How does a small helical protein take hold of a surface where greasy and polar side chains lie side by side? This site on the bacterial large ribosomal subunit protein bL21 mixes valine, leucine and isoleucine with hydroxyl groups and lysines, mostly on strands, with a short loop alongside. Covering nonpolar surface is generally favorable, but any polar group stripped of water needs a new partner.

The target's sequence is: MYAIVKTGGKQFKVAPGDQIAVEKLFEQPGETVLLTEVVLISDETGTKVGTPFVAGASVKAKVVEHGKARKIVVFKYKSKKNYHKKQGHRQPFTKLQIESIQE

The starting minibinder, 90 residues long, is: SLRGIAREARRLIRKLQRASLGEQPGVLREIKRLIRRFIRILRRSTAPDAPRKIPVLQNLLEIILGLEGSPYVVEIGTAVLRAIIKMAQQ

Co-folded model of the target and the binder:
Amino acid sequence: MYAIVKTGGKQFKVAPGDQIAVEKLFEQPGETVLLTEVVLISDETGTKVGTPFVAGASVKAKVVEHGKARKIVVFKYKSKKNYHKKQGHRQPFTKLQIESIQE
Amino acid sequence: SLRGIAREARRLIRKLQRASLGEQPGVLREIKRLIRRFIRILRRSTAPDAPRKIPVLQNLLEIILGLEGSPYVVEIGTAVLRAIIKMAQQ
Repeated sequence: MYAIVKTGGKQFKVAPGDQIAVEKLFEQPGETVLLTEVVLISDETGTKVGTPFVAGASVKAKVVEHGKARKIVVFKYKSKKNYHKKQGHRQPFTKLQIESIQE
Repeated sequence: SLRGIAREARRLIRKLQRASLGEQPGVLREIKRLIRRFIRILRRSTAPDAPRKIPVLQNLLEIILGLEGSPYVVEIGTAVLRAIIKMAQQ
């Protein structure tokens, strides 16, 4: 059984026991989050598809931590023409522990 | 025909499961084309449940559009195709 949820403008495939990194949320570590933008739920009996979201569905998750991810900075011919400034920046994220898919 | 939709969806499941990473964008385009074909058939249909299926297929199309570059192409693409088969058989 899994669901597809939308959060932070992105789609995530989630099942109970998974951890995912999403765009930073306001909830603090240890708090529960309900992800209500459930686009699809799939299980052994079939698939439910939202219009646009599956009515009455949510994904229960617990906030594990907040952090910042480092983007890969690629230098190509760094001394060929111009000094190339470091283009990396850190994206805030929230790590969620998926607990259940509620219908 | 809806039998043709289901047959093509089953073929695309096999194709998707065998596709290399480089082949996945092409298979996704075929899935989008199949969904649009299904919608077109339903818009011409007099079946009482055809209008209800169209919003579902539009959502499936949106899911496929969001899959480009995703690590979930095979899993989610397969689930979408199975949903298409089920709707075509109803």

All structures and effects on binding described here are computed, and none is measured. Each mutant is made from and compared with the parent, the best design so far, and its substitutions are kept only if it does better. Substitutions are always in the binder.

Can you tell me whether arginine in place of Ile76 affects binding?

It seems to: predicted binding weakens greatly. Ile76, on helix 4, rests against the target's Ile4, whereas the arginine mutant cannot be placed reliably on the target. A long, charged side chain probably suits this nonpolar spot poorly.

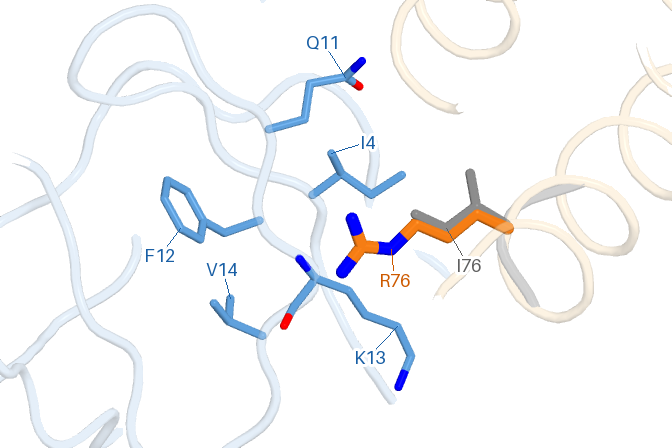
Arginine in place of Ile76, overlaid on the parent's pose near target Ile4 and Lys13, with the old side chain gray, the new one orange and target residues blue. In every panel, a dashed line is a polar contact in that particular model; some don't hold up in repeat predictions, and the text doesn't count them.

Is it worth putting methionine in place of both Glu75 and Ala83?

Not for binding, where no real change is expected. On helix 4, Glu75 touches the target's Lys13, while Met75 meets its Tyr2 instead. Met83 reaches target Thr47 and Val49, where alanine has no lasting contact. The wider reach brings no net benefit, so the parent stays.

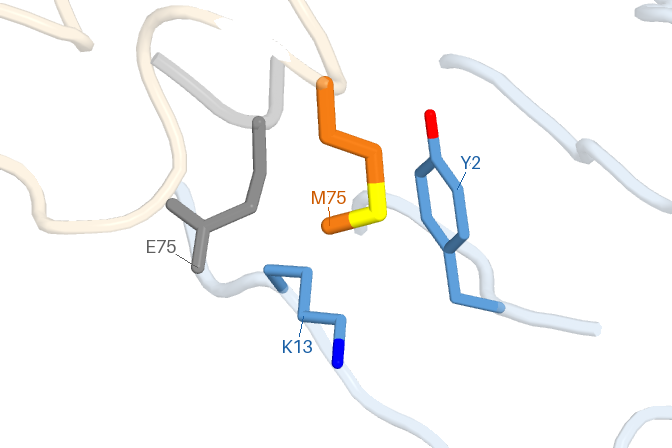
Methionine in place of Glu75, with target Tyr2 and Lys13.

Do phenylalanine in place of Ile63 and lysine in place of Tyr72 undermine what the parent does well?

Yes, modelled binding falls. In the parent, Ile63 on helix 3 nestles against target Val39 and Leu40, and Tyr72, in a loop, lies along target Lys13. The mutant has no dependable bound arrangement. The ring may crowd the first patch, or the lysines may repel each other; the pair cannot separate these possibilities.

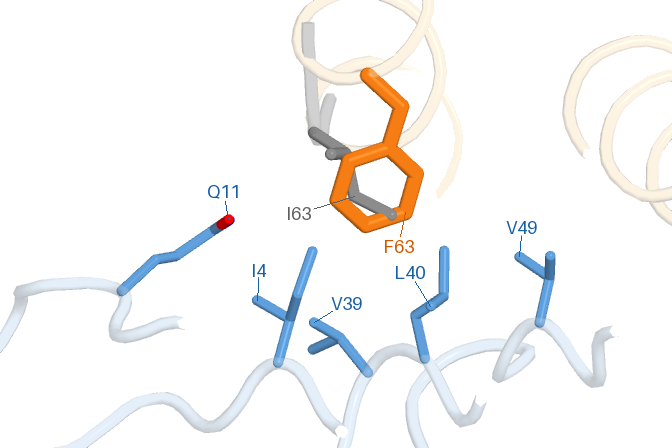
Phenylalanine in place of Ile63, with target Ile4, Val39 and Leu40.

Could you help me understand how isoleucine in place of Glu62 affects recognition of the target?

Predicted recognition looks essentially the same. Glu62, on helix 3, only grazes target Gln11, and isoleucine finds no regular partner. Elsewhere, binder Tyr72 gains contact with target Phe12 while binder Ile63 loses target Leu40. The substitution is not kept.

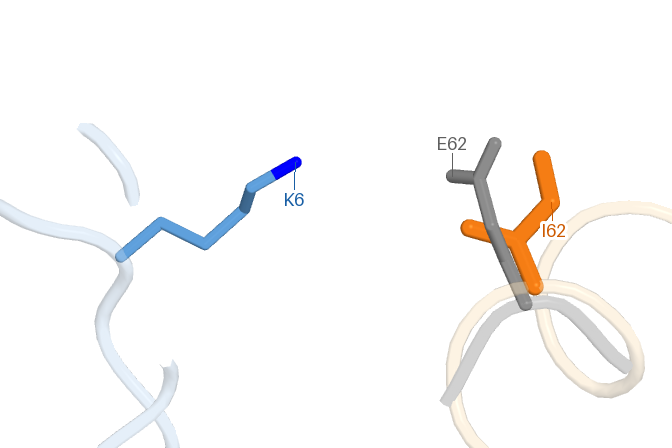
Isoleucine in place of Glu62, with target Lys6.

Does tryptophan in place of Val56 make the binder less effective?

No, it is predicted to be about equally effective. Valine, on helix 3, touches target Val49; the larger tryptophan lies against the target's loop at Thr51 and Pro52, and the binder shifts. Binder Asn59 trades its hydrogen bond to the backbone of target Gly50 for bonds to target Lys6 and Gln11. Binder Glu62 also meets that glutamine, but binder Leu60 and Glu75 lose their contacts. Gains and losses appear to cancel.

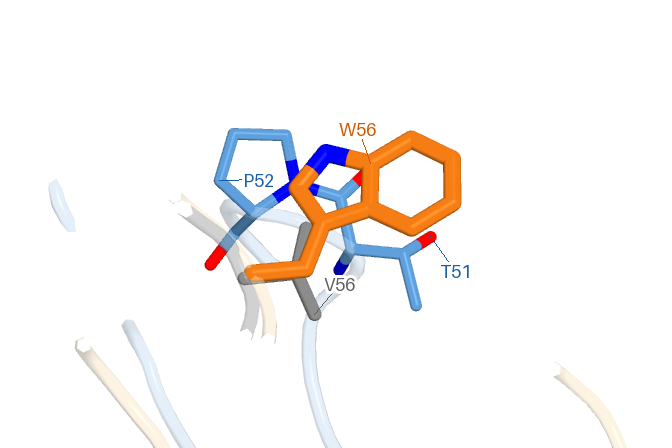
Tryptophan in place of Val56, with the parent overlaid on the new pose beside target Thr51 and Pro52.

Is binding gained or reduced with valine in place of Leu60 and leucine in place of Ile63?

Neither; computed binding is about unchanged. On helix 3, position 60 still touches target Val49, and position 63 keeps target Val39 while exchanging Leu40 for Gln11. Binder Asn59 adds contact with target Pro52. This patch seems to tolerate modest swaps among aliphatic side chains.

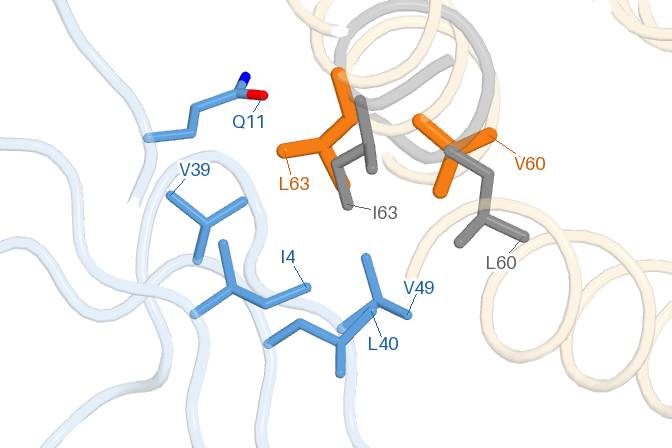
Valine in place of Leu60 and leucine in place of Ile63, with target Gln11, Val39, Leu40 and Val49.

Do isoleucine in place of Asn59 and phenylalanine in place of Leu60 affect how the binder binds?

They seem to: predicted binding weakens. Both original helix 3 residues touch target Val49, and Asn59 hydrogen-bonds to the backbone of target Gly50. No convincing placement emerges for the mutant. Two bulkier neighbours may fit poorly here, though neither can be blamed alone.

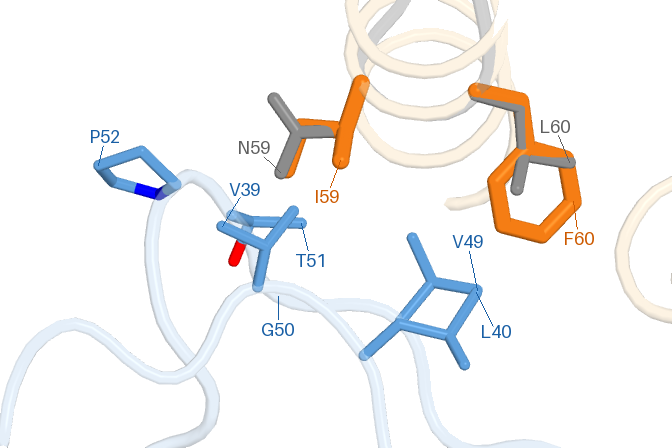
Isoleucine in place of Asn59 and phenylalanine in place of Leu60, overlaid on the parent's pose near target Val39, Val49 and Gly50.

What about aspartate in place of Ala79: is it worth it?

Probably, yes: a large gain in binding is predicted. Alanine, on helix 4, only brushes the target's Tyr2, Ser42 and Thr47. Aspartate hydrogen-bonds to the first two, and a carboxylate's ability to accept bonds from two hydroxyls is the likely explanation. Binder Glu62 also gains a salt bridge to target Lys6, binder Ile63 reaches target Ile4, and binder Ile76 reaches target Tyr2, although binder Glu75 loses its contact with target Lys13. This mutant becomes the parent.

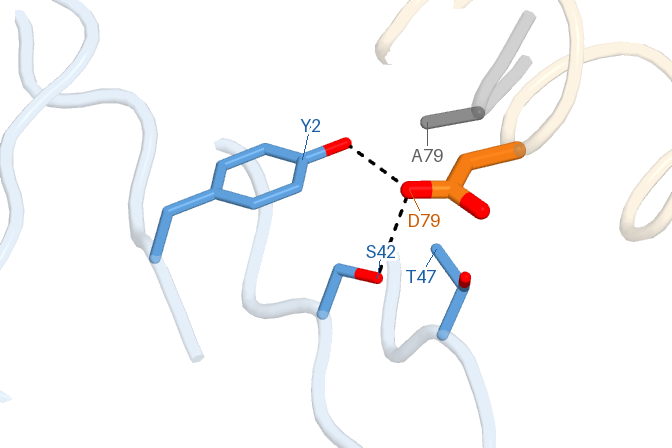
Aspartate in place of Ala79, with target Tyr2, Ser42 and Thr47.

Does arginine in place of Leu65 undermine the parent's hold on the target?

No, it is predicted to keep pace. Neither side chain at this helix 3 position consistently meets the target. The salt bridge from binder Glu62 to target Lys6 disappears without evident cost, suggesting that it contributes little. Leucine stays.

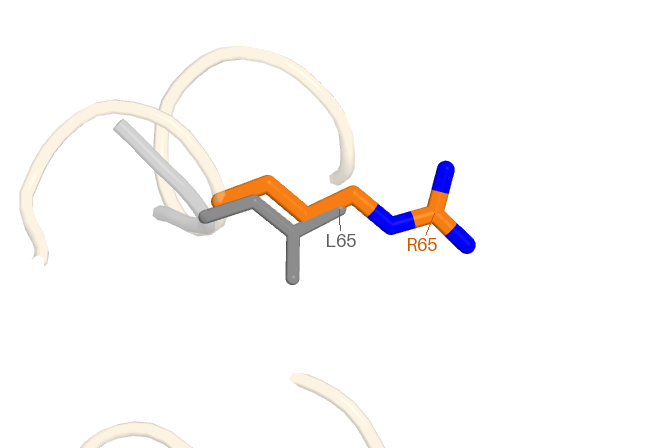
Arginine in place of Leu65, with no target residue near enough to be drawn.

How does glutamine in place of Val56 affect recognition of the target?

Modelled recognition improves. Glutamine keeps the contacts that valine makes in this parent, with target Val49 and Thr51, and adds a hydrogen bond to the backbone of that Val49. Binder Ala83 also settles against target Thr47. A longer, flexible side chain may fit this stretch better, with the amide as a possible extra help. Gln56 joins Asp79 in the new parent.

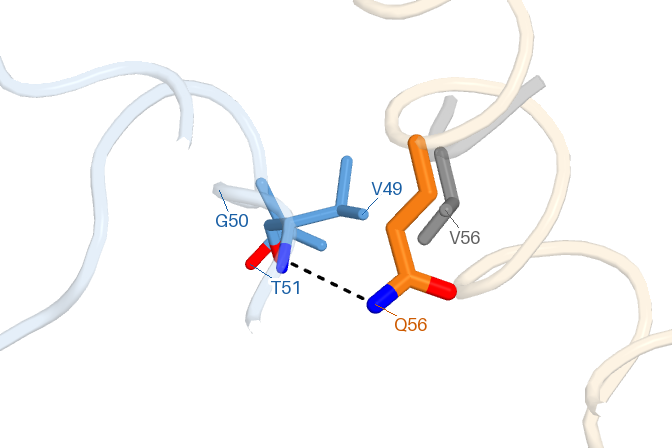
Glutamine in place of Val56, with target Val49, Gly50 and Thr51.

Do tyrosine in place of Ile63 and serine in place of Asp79 render the binder less effective?

Yes, it is expected to be far less effective. The parent's Ile63 sits among target Ile4, Val39 and Leu40, and its Asp79 bonds to target Tyr2 and Ser42. The mutant's position on the target is uncertain. Tyrosine may be too large for the first site, serine too short for the second, or both.

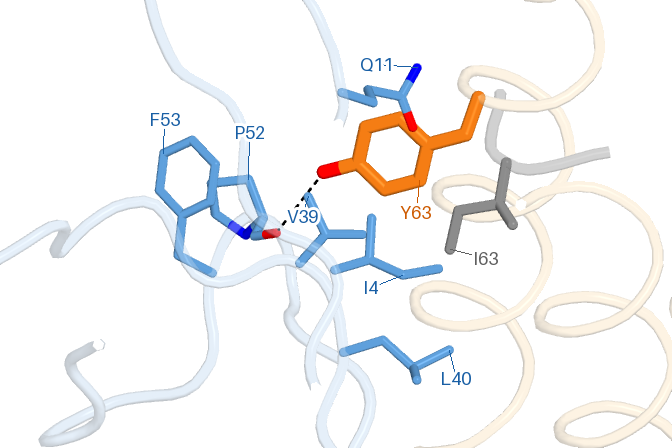
Tyrosine in place of Ile63, with target Ile4, Val39, Leu40 and Pro52.

Is binding gained or reduced with tyrosine in place of both Gln56 and Ile63?

Predicted binding is sharply reduced. In the parent, Gln56 bonds to the backbone of target Val49 and Ile63 occupies the aliphatic patch. With two rings added to helix 3, no trustworthy complex forms in the model. Suspicion falls on Tyr63, shared with the previous mutant, but neither pair isolates it.

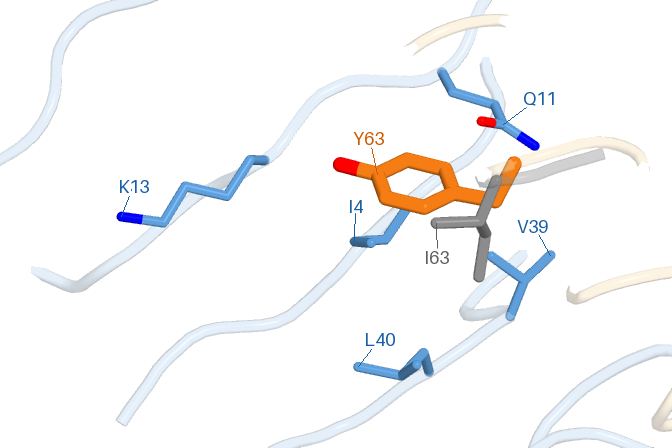
Tyrosine in place of Ile63, overlaid on the parent's pose near target Ile4, Lys13, Val39 and Leu40.

Can you tell me whether glutamate in place of Arg52 and proline in place of Ile63 affect binding?

They appear to: computed binding weakens greatly. Arg52, on helix 3, scarcely reaches target Thr51, and glutamate has no stable partner. Pro63 retains target Val39 but loses Ile4 and Leu40, and binder Gln56 lets go of target Val49, hydrogen bond included. Proline, which covers less surface and tends to distort helices, is the likelier cause, though the charge reversal may contribute.

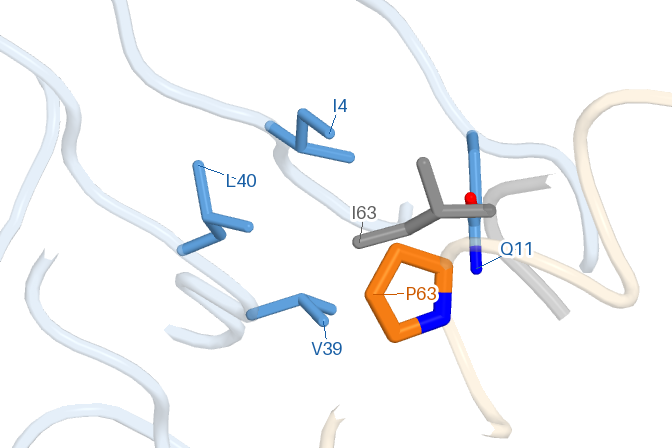
Proline in place of Ile63, with target Ile4, Gln11, Val39 and Leu40.

Is tyrosine in place of Ile63 worthwhile on its own?

Probably not; binding is predicted to fall steeply. Isoleucine's fit against target Ile4, Val39 and Leu40 gives way to a complex that cannot be modelled with confidence. This substitution alone thus suffices for a large loss like those of both double mutants containing it. The patch probably lacks room for a rigid ring with a polar tip.

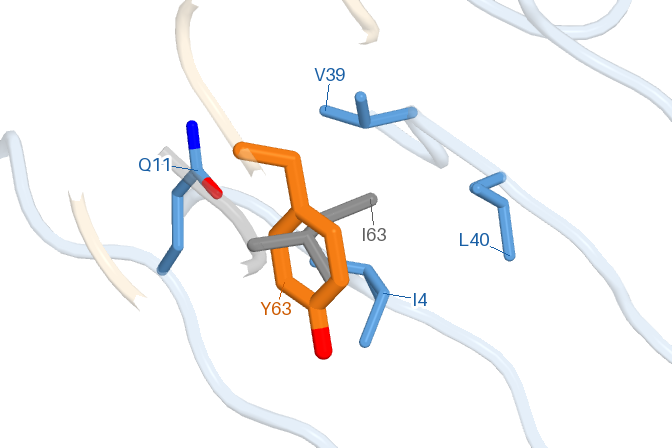
Tyrosine in place of Ile63, with target Ile4, Gln11, Val39 and Leu40.

Do methionine in place of Gln56 and lysine in place of Gln58 undermine what the parent already does?

No, predicted binding holds level, and the parent stays. Methionine preserves the contacts with target Val49 and Thr51 but lacks the backbone hydrogen bond. Position 58, also on helix 3, makes no sustained contact either way. Unless the lysine compensates, reach and fit at position 56 may matter more than that bond.

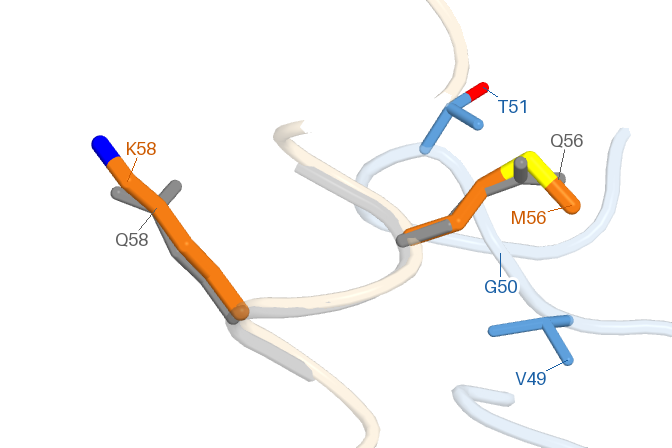
Methionine in place of Gln56 and lysine in place of Gln58, with target Val49, Gly50 and Thr51.

Could you explain what asparagine in place of Pro55 and valine in place of Asn59 do for recognition?

Recognition is predicted to improve. Position 55 touches target Thr51 before and after. In this parent, Asn59 contacts target Val39 and hydrogen-bonds to the target backbone at Gly50 and Pro52. Valine gives up those bonds and tucks against target Val39, Val49 and Pro52. Nonpolar contact may outweigh the lost bonds, and removing proline may ease helix 3, but the credit belongs to the pair. Both are carried forward.

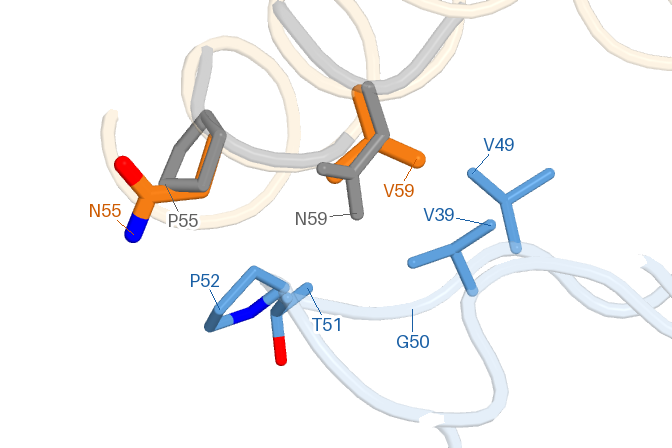
Asparagine in place of Pro55 and valine in place of Asn59, with target Val39, Val49, Thr51 and Pro52.

Do valine in place of Ile63 and glutamine in place of Glu75 leave the binder less effective?

No, it is modelled as about equally effective. The shorter valine keeps target Ile4 but loses Val39 and Leu40. Glutamine keeps target Tyr2 but drops the salt bridge that Glu75 makes to target Lys13 in this parent. The contacts do not explain why these losses cost so little. Neither substitution is kept.

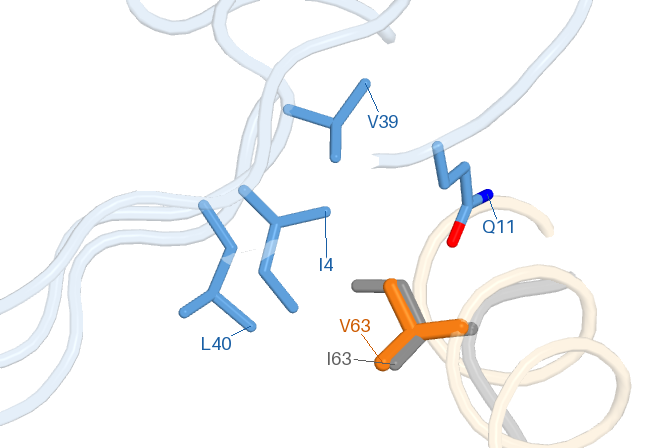
Valine in place of Ile63, with target Ile4, Val39 and Leu40.

The best design of the series carries Asn55, Gln56, Val59 and Asp79, and is predicted to bind far better than the starting one, with a confidently modelled interface.

Its sequence is: SLRGIAREARRLIRKLQRASLGEQPGVLREIKRLIRRFIRILRRSTAPDAPRKINQLQVLLEIILGLEGSPYVVEIGTDVLRAIIKMAQQ

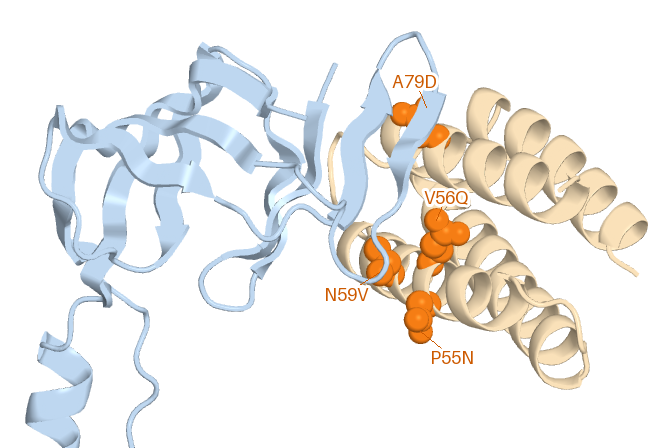
The whole final complex, with the target pale blue, the binder pale orange and side chains that differ from the start as orange spheres.

What, then, does this target want from a binder?

The predictions favor an aliphatic centre with well-placed polar groups around it. Binder Val59, Leu60, Ile63 and Ile76 together cover the target's Ile4, Val39, Leu40, Val49 and Pro52. The clearest single gain comes from aspartate at binder position 79, facing the hydroxyls of target Tyr2 and Ser42. Position 56 favors a long, flexible side chain, glutamine or apparently methionine, along target Val49 and Thr51. At the margins, binder Asn55, Tyr72 and Ala83 meet target Thr51, Lys13 and Thr47 respectively, while the salt bridges from binder Glu62 and Glu75 each seem dispensable.

Binder position 63 favors a branched aliphatic residue: isoleucine, with leucine and valine tolerated in double mutants. The predictions argue most directly against tyrosine there and arginine at 76. They also suggest avoiding phenylalanine or proline at 63, and isoleucine at 59 together with phenylalanine at 60, though that evidence comes only from paired substitutions.